Side-chain swaps in a minibinder against ribosomal protein bL12

The target is bL12, a protein of the large ribosomal subunit, here from Chloroflexota. The site considered is mostly helical and takes in two stretches of its chain, one near the N-terminus and one in the C-terminal half.

Target sequence: MTKDEILTAIKNMQVLDLADLVKSLEHEFGISAAPVAAIAAAPAAAPGEPAEAAEEKTEFSITLKSFGERKIEVIKAVREVTTLGLKQAKDLVEAAPQLVKEGVPKEEAETIKQKLEAAGATVEIK

Starting binder, 88 residues: SNYQKAIDAALIAIYKFIAEVTRDKIKDFIKEAKKKGRKELVEEGEDILEFMEDLIKYLDKTKDAKKSAALLLMGLNDFIEAQEEAQQ

Co-folded model of the target and the binder:
């Protein structure tokens, strides 16, 4: 099978098949590209003891204060941490300050904040 | 490390090609929606097209193949949903 035959096949694929192709490529090569992804998830399970003995606040809210200079990366980050569609995520980001998510554990809230800030956003956890 | 960078670059190139093919399919979808007077589908298609155009620009500058795949899948899934809506 030649390169040109492969490119032509991709052009003729239905969109569903293109999505499956992208998933398959990520599976075949993503494991070697992200060798620590499974390990990163495991350390989150190790510390079971709460360090903050105060009120044991268990639910936090993340507010997008500003999207900064890289709007598409902020939109991507919002969609990664929520189940919003493209239009909803775009509208939320453009309407900042806006609530992104609520009712999440502290560690998840900090992860969301880091993702949004890495994308260029200004974020507040409450 | 250099080997992994080459794999990532190849994946990004493939993702860009898929994005460009998908962009063209979205343009055809919008054209068909306009012919049928389906204003909601035209608007939805144009939103997905804008995202896909921005994604193609991002793919030209990125070195992050995993983030690229995630972005591309978001656009593909949105378009799949639009196509399913068009069948109703």
């Amino acid at each position: 099978m030649t390169k040109d035959e492969i490119l032509t096949a991709i052009k003729n694929m239905q969109v569903l098949d293109l999505a499956d192709l992208v998933k398959s490529l990520e599976h075949e090569f993503g494991i070697s590209a992200a060798p620590v992804a499974a390990i990163a998830a495991a350390p989150a399970a190790a510390p079971g003891e709460p360090a903050e003995a105060a009120e044991e606040k268990t639910e936090f809210s993340i507010t997008l204060k500003s999207f900064g200079e890289r709007k598409i990366e902020v939109i991507k980050a919002v969609r990664e941490v929520t189940t919003l569609g493209l239009k909803q995520a775009k509208d939320l980001v453009e309407a900042a300050p806006q609530l992104v998510k609520e009712g999440v554990p502290k560690e998840e809230a900090e992860t969301i904040k880091q993702k949004l800030e890495a994308a260029g956003a200004t974020v507040e956890i409450k | 490390s250099n080997y992994q960078k080459a794999i990532d670059a190849a994946l990004i190139a493939i993702y860009k090609f898929i994005a460009e093919v998908t962009r063209d399919k979205i343009k055809d979808f919008i054209k068909e929606a306009k012919k049928k007077g389906r204003k909601e589908l035209v608007e939805e298609g144009e939103d997905i097209l804008e995202f896909m155009e921005d994604l193609i620009k991002y793919l030209d500058k990125t070195k992050d193949a995993k983030k690229s795949a995630a972005l591309l899948l978001m656009g593909l899934n949105d378009f799949i949903e639009a196509q399913e809506e068009a069948q109703q």

Every structure and outcome below is a model's prediction, and none was measured at the bench. Each variant is compared with the parent, the best design up to that point. The first parent is the starting binder, which the model cannot place on the target with confidence.

The double swap L11→Y/K25→W, in the binder's first helix, ranks worse than the parent. Neither design has a reliable pose, so there are no contacts to explain the difference or apportion it between the swaps.

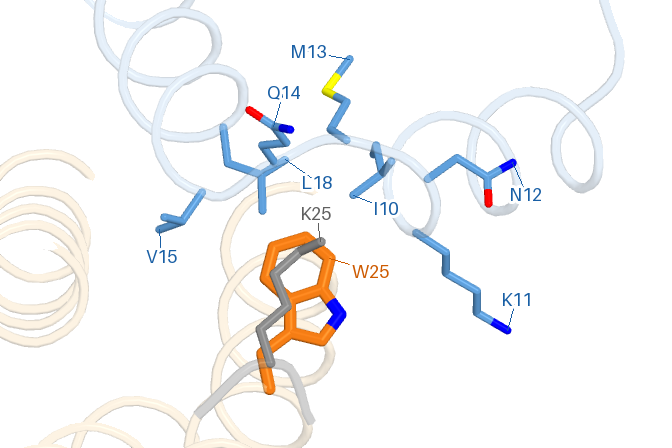
The K25→W swap near target K11, M13, V15 and L18, with the old side chain in gray, the new one in orange and target residues in blue. Dashes in these pictures mark polar contacts in a single prediction; the description keeps to bonds found in a majority of the models.

F17→Y/A70→S, in the first and third helices, is predicted to bind more tightly and becomes the parent. The binder now has a defined pose. Y17 lies against target L7 and I10 and hydrogen-bonds to the backbone of L7, while S70 hydrogen-bonds to target K76. Each swap adds a hydroxyl that may help fix the binder's position, but their contributions cannot be separated.

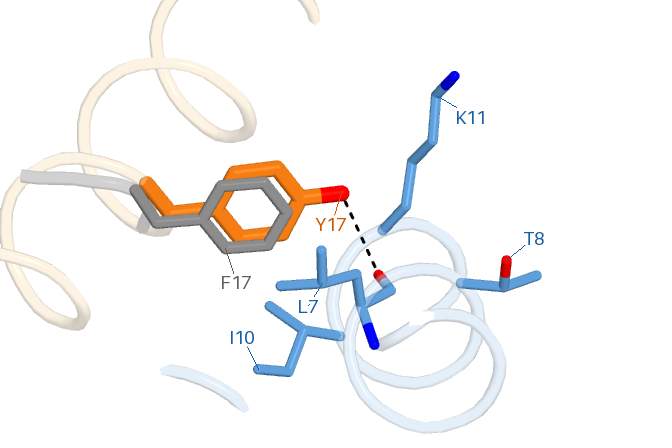
The F17→Y swap with target L7, T8, I10 and K11.

L73→F, in the third helix, ranks worse. The leucine rests on target A19, V22 and K23, whereas with phenylalanine the model no longer settles on a pose. A rigid ring may be too bulky for this patch of helix.

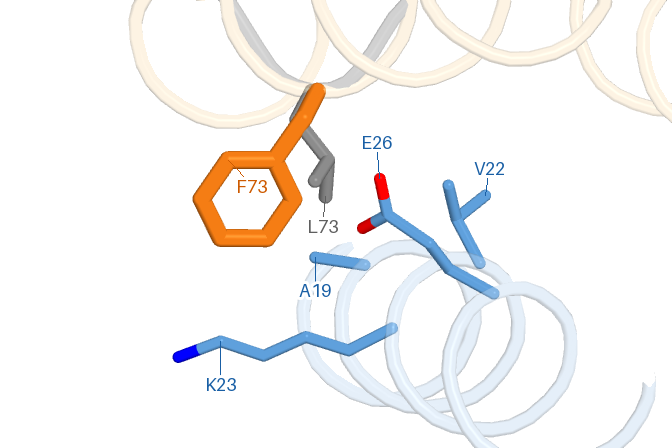
The L73→F swap with target A19, V22, K23 and E26.

D47→V, in the second helix, is predicted to bind much more tightly and is carried forward. The aspartate touches target K87 without forming a salt bridge, while valine contacts both K87 and L86. A nonpolar group probably suits the leucine and the hydrocarbon stem of the lysine better than a carboxylate does. Elsewhere, binder E43 meets target K87 and binder K67 meets target E73, although binder I48 largely withdraws from L86.

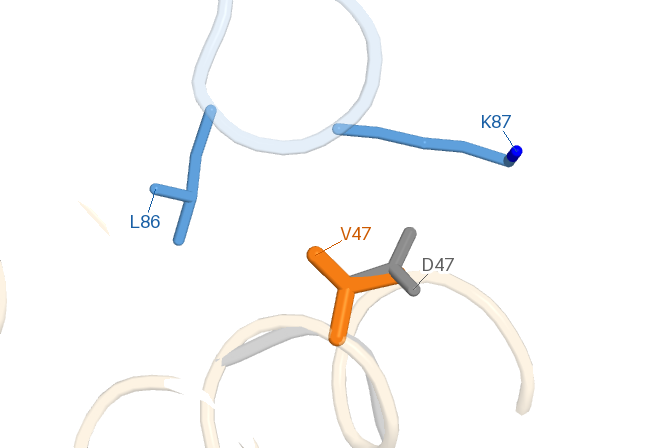
The D47→V swap with target L86 and K87.

L71→F, in the third helix, is predicted to be strongly deleterious. Both side chains touch target I72, E73 and K76, but in the variant binder L55 and Y58 lose I72, and Y58 also stops packing against E73. The ring seems to crowd out its neighbors, a cost that a new contact between binder L76 and target L18 does not offset.

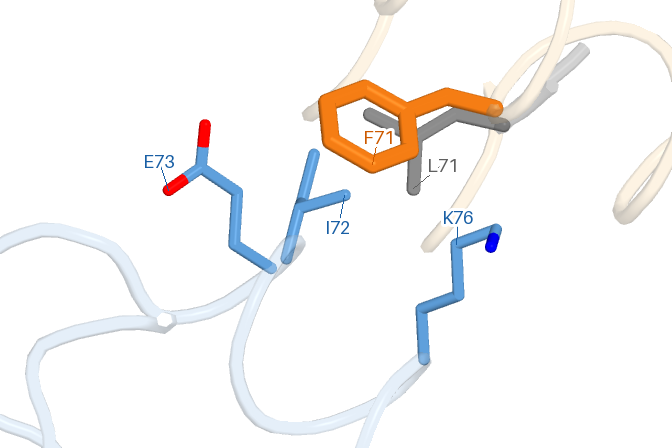
The L71→F swap with target I72, E73 and K76.

D78→Y, also in the third helix, ranks far worse. The aspartate forms a salt bridge with target R79. Tyrosine hydrogen-bonds to that arginine and lies against it and target L86, while binder Y17 loses target K11. The added surface is apparently a poor substitute for a charge pair.

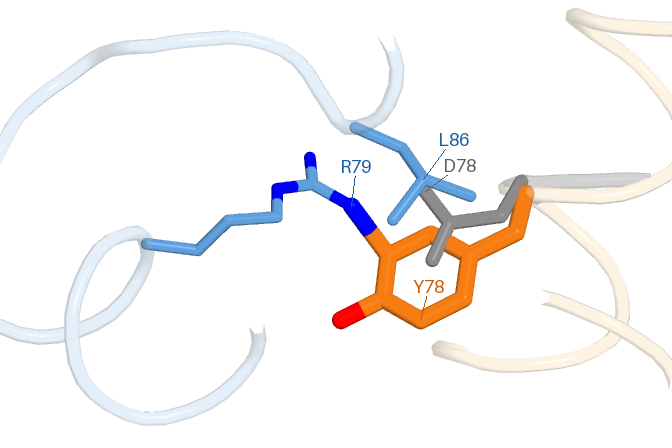
The D78→Y swap with target R79 and L86, the old binder superimposed on the new pose.

L55→I/M74→E, in the second and third helices, is predicted to bind much more weakly. Binder L55 touches target I72, but isoleucine makes no lasting contact. Binder M74 lies along target K76 and R79, whereas glutamate only grazes R79 despite its complementary charge. Binder V47 also loses target K87, and binder E43 moves from K87 to pair with target K90, near the like-charged E94. Lost nonpolar packing is a plausible cause, though neither swap can be singled out.

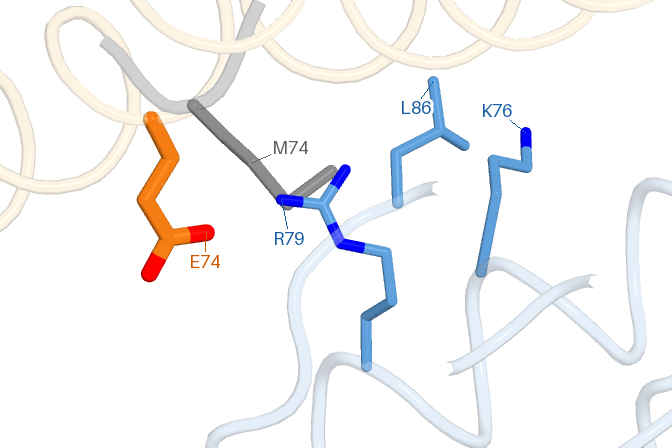
The M74→E swap with target K76, R79 and L86.

V21→R, in the first helix, is predicted to be deleterious. Either residue contacts target K11, while in the variant binder Q83 loses target V15 and binder L76 gains target L18. A positive charge beside a lysine may be unwelcome, although the contacts show no direct repulsion.

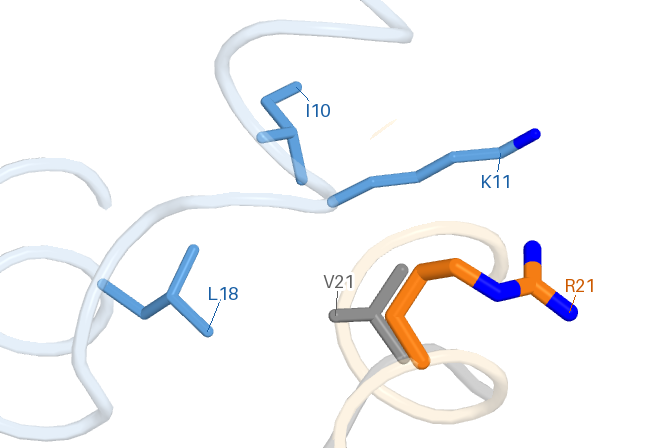
The V21→R swap with target I10, K11 and L18.

L76→V, in the third helix, ranks far worse. Leucine spans target V15 and A19, but valine reaches only A19, and binder Y17 loses target K11. The shorter side chain probably leaves this hydrophobic patch underfilled, and its β-branching is also less favorable in a helix.

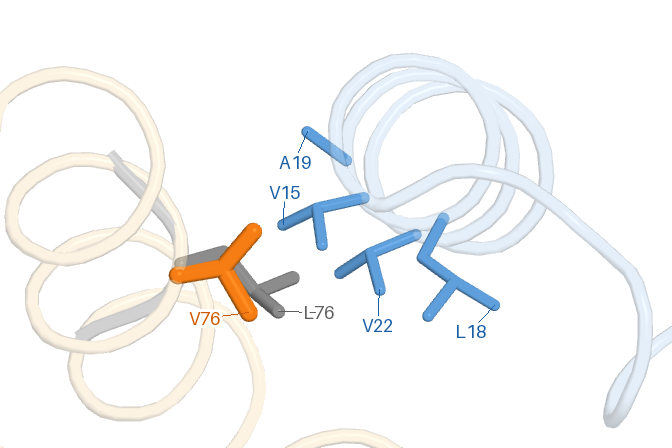
The L76→V swap with target V15, L18, A19 and V22.

With Y58→F, in the second helix, predicted binding is much weaker. The tyrosine lies against target I72 and E73 and hydrogen-bonds to E73. Phenylalanine still touches E73 but loses the bond and the contact with I72, which binder L71 loses too. Since only the hydroxyl is removed, that group likely holds the ring in place for the surrounding packing.

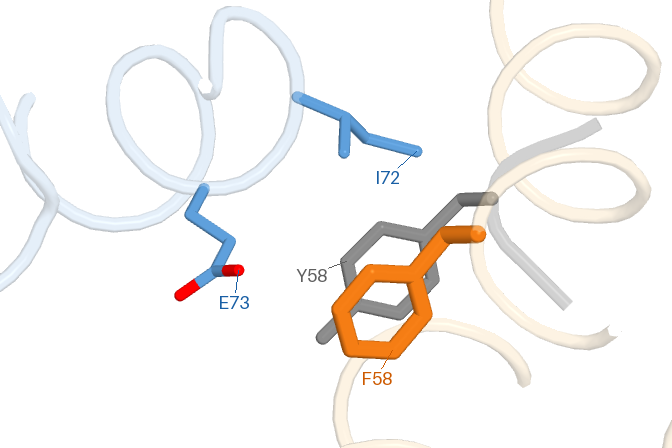
The Y58→F swap with target I72 and E73.

I48→V, in the same helix, ranks worse. Both residues merely brush target L86, so the direct contacts say little. Binder Y17 loses target K11 and binder K67 stops packing against target E73, which may mean that the missing carbon helps support the binder's own helices.

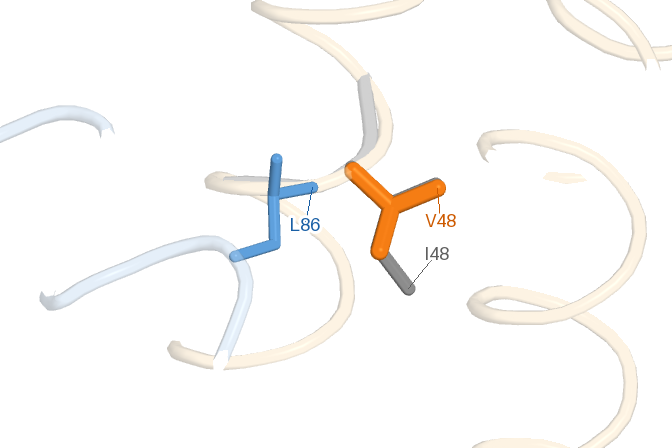
The I48→V swap with target L86.

K25→Y, in the first helix, is predicted to bind more weakly. Both side chains hydrogen-bond to the backbone of target K11 and M13, but lysine touches target L18 whereas tyrosine touches V15, and binder Q83 loses its own contact with V15. Keeping the hydrogen bonds is not enough, and lysine's flexibility or charge may matter as well.

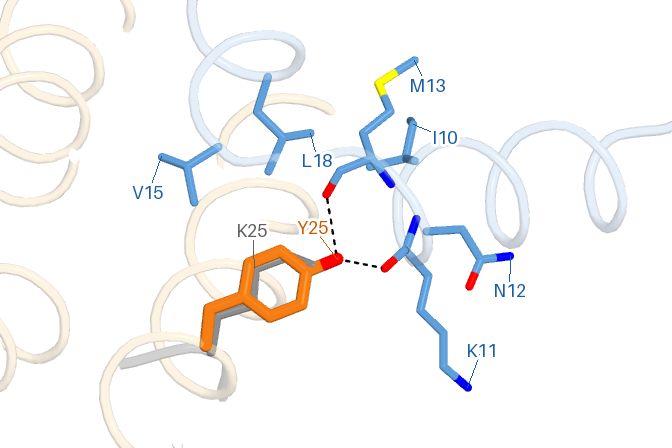
The K25→Y swap with target K11, M13, V15 and L18.

D54→L, in the second helix, is predicted to be strongly deleterious. A salt bridge with target K71 gives way to simple packing, binder Y58 loses its hydrogen bond to target E73, and more distant contacts with target K11 and F29 lapse. This position seems to prefer a small acidic residue, and the scattered losses suggest a wider shift in the pose.

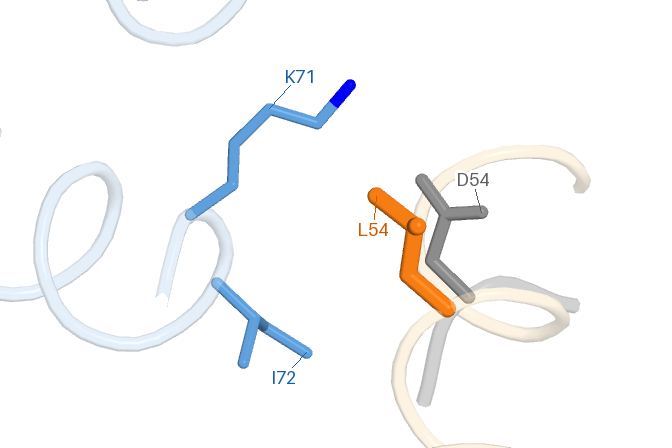
The D54→L swap with target K71 and I72.

K67→M, in the third helix, is predicted to be beneficial and gives the new parent. The lysine forms a salt bridge with target E73 but also sits near the positive target R70. Methionine gives up the bridge, avoids the repulsion and lies against both E73 and K76, which together may explain the gain. Binder E43 loses target K87, and binder S70 loses its hydrogen bond to K76, so that bond appears dispensable here.

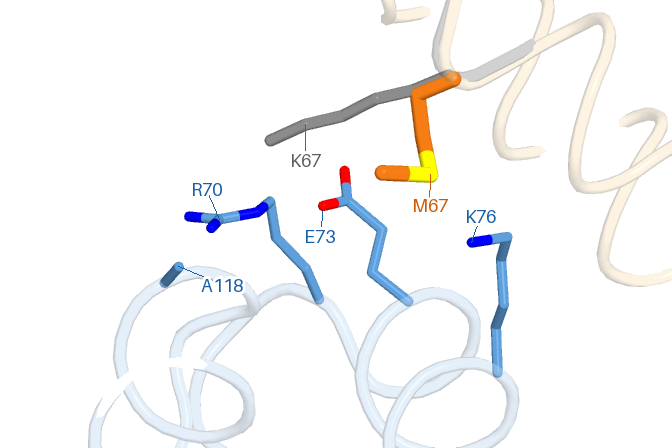
The K67→M swap with target R70, E73, K76 and A118.

Y17→D/L71→Q, in the first and third helices, ranks far worse. In the parent, Y17 covers target L7, I10 and K11 and bonds to the backbone of L7, while L71 contacts target I72 and K76. The variant has no dependable pose. Both stretches of the site lose a largely nonpolar partner at once, and either loss or both could be responsible.

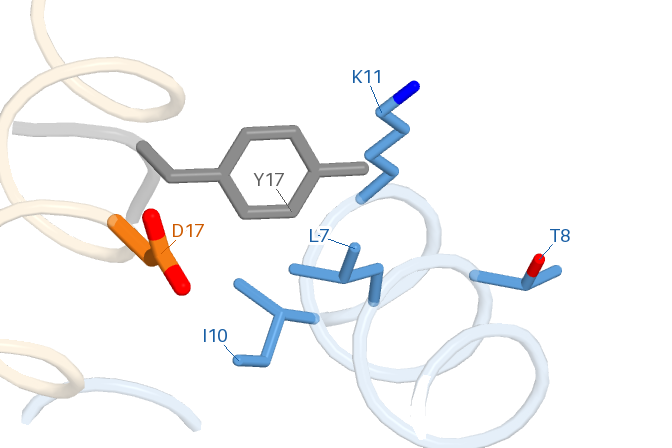
The Y17→D swap with target L7, T8, I10 and K11.

D54→Y, in the second helix, is predicted to bind much more weakly. In this parent the aspartate only skims target K71 and I72. Tyrosine adds a hydrogen bond to K71, but binder L55 loses target I72, binder I18 loses target L21, and binder K25 loses target L18. As with leucine, a larger, uncharged residue seems to unsettle the wider interface, even when no salt bridge is at stake.

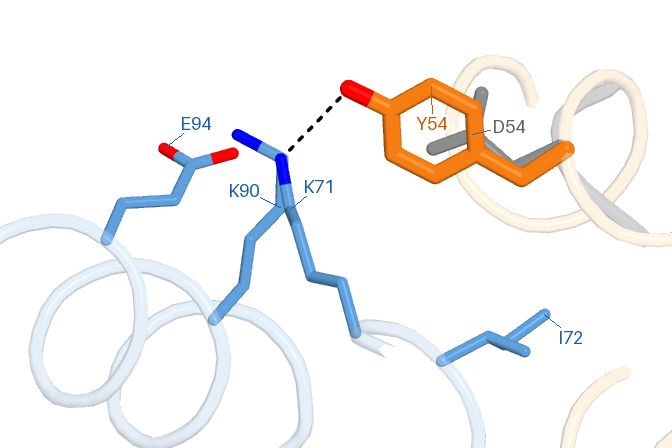
The D54→Y swap with target K71, I72, K90 and E94.

Q83→N, in the third helix, is predicted to be neutral, and the parent is retained. Glutamine rests on target V15, which the shorter asparagine scarcely reaches. The contact probably matters little because binder L76, F79 and I80 also cover that valine.

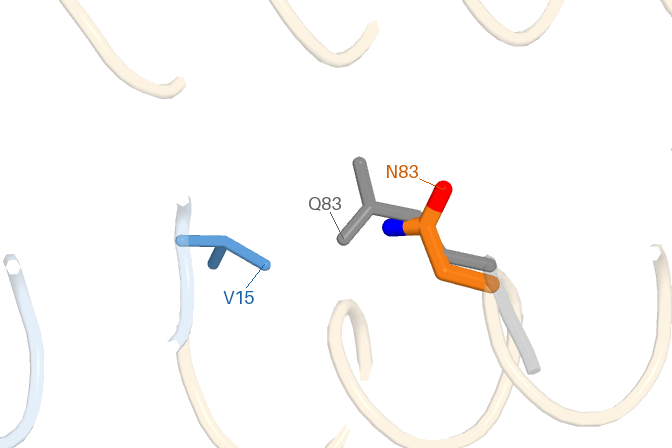
The Q83→N swap with target V15.

K25→E, in the first helix, ranks worse. Glutamate makes only glancing contact with target K11, M13 and V15, losing the lysine's backbone hydrogen bonds and its contact with L18. Binder I18 also parts from target L21 and V22, and binder Q83 from V15. A carboxylate cannot donate hydrogen bonds to backbone carbonyls. Taken with the tyrosine variant, this suggests that the position needs both a donor and the right shape.

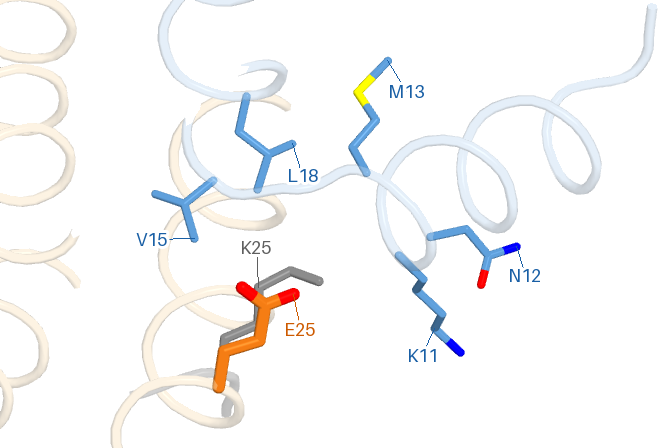
The K25→E swap with target K11, M13, V15 and L18.

L11→M, in the first helix, ranks about level with the parent and is not adopted. Leucine touches target F29, and methionine extends to E26 and G30 as well. The wider reach brings no predicted benefit, perhaps because it lies at the rim of the site.

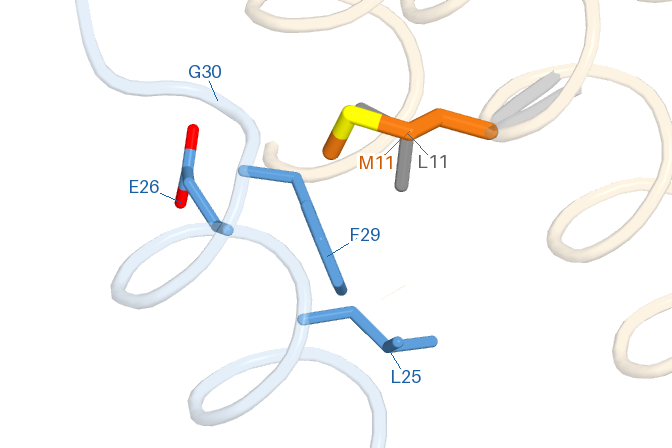
The L11→M swap with target L25, E26, F29 and G30.

The best design overall carries F17→Y/D47→V/K67→M/A70→S. It ranks far better than the starting binder, and its interface is modelled with confidence.

Final binder: SNYQKAIDAALIAIYKYIAEVTRDKIKDFIKEAKKKGRKELVEEGEVILEFMEDLIKYLDKTKDAKMSASLLLMGLNDFIEAQEEAQQ

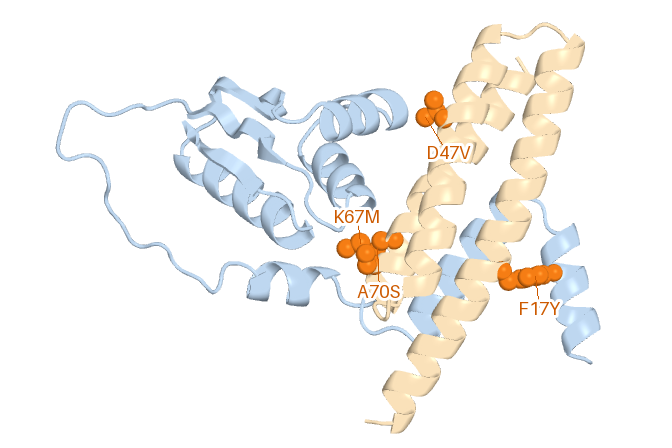
The whole final complex, with the target in pale blue, the binder in pale orange and the side chains that differ from the start as orange spheres.

On the target's N-terminal stretch, the predictions favor closely fitted hydrophobic side chains. Binder L73 and L76 cover the surface from target V15 to K23, and fare better than a bulkier and a shorter residue, respectively. Binder Y15, I18, L72, F79 and I80 complete this face, although they are untested. At its edge, binder K25 bonds to the backbone of target K11 and M13, and binder Y17 to that of L7, though the tyrosine is only ever changed alongside another residue. Beside target K11, binder V21 is preferred to arginine.

On the C-terminal stretch, the predictions favor nonpolar packing even against charged residues: binder V47 on target L86 and K87, and binder M67 on target E73 and K76. Binder L71 fits against target I72 and K76, with binder L55 and M74 adding contacts whose separate worth is unresolved. The polar groups to keep are the hydroxyl of binder Y58 at target E73, the carboxylate of binder D78 at target R79, and the small acidic D54 near target K71.

Conservative changes at binder positions 11 and 83 appear tolerated. The predictions argue against aromatic rings at binder positions 25, 54, 71, 73 and 78, against shortening I48 or L76, and against a positive charge close to target R70. A new contact is not by itself a predicted gain, particularly when neighboring side chains lose their hold on the target.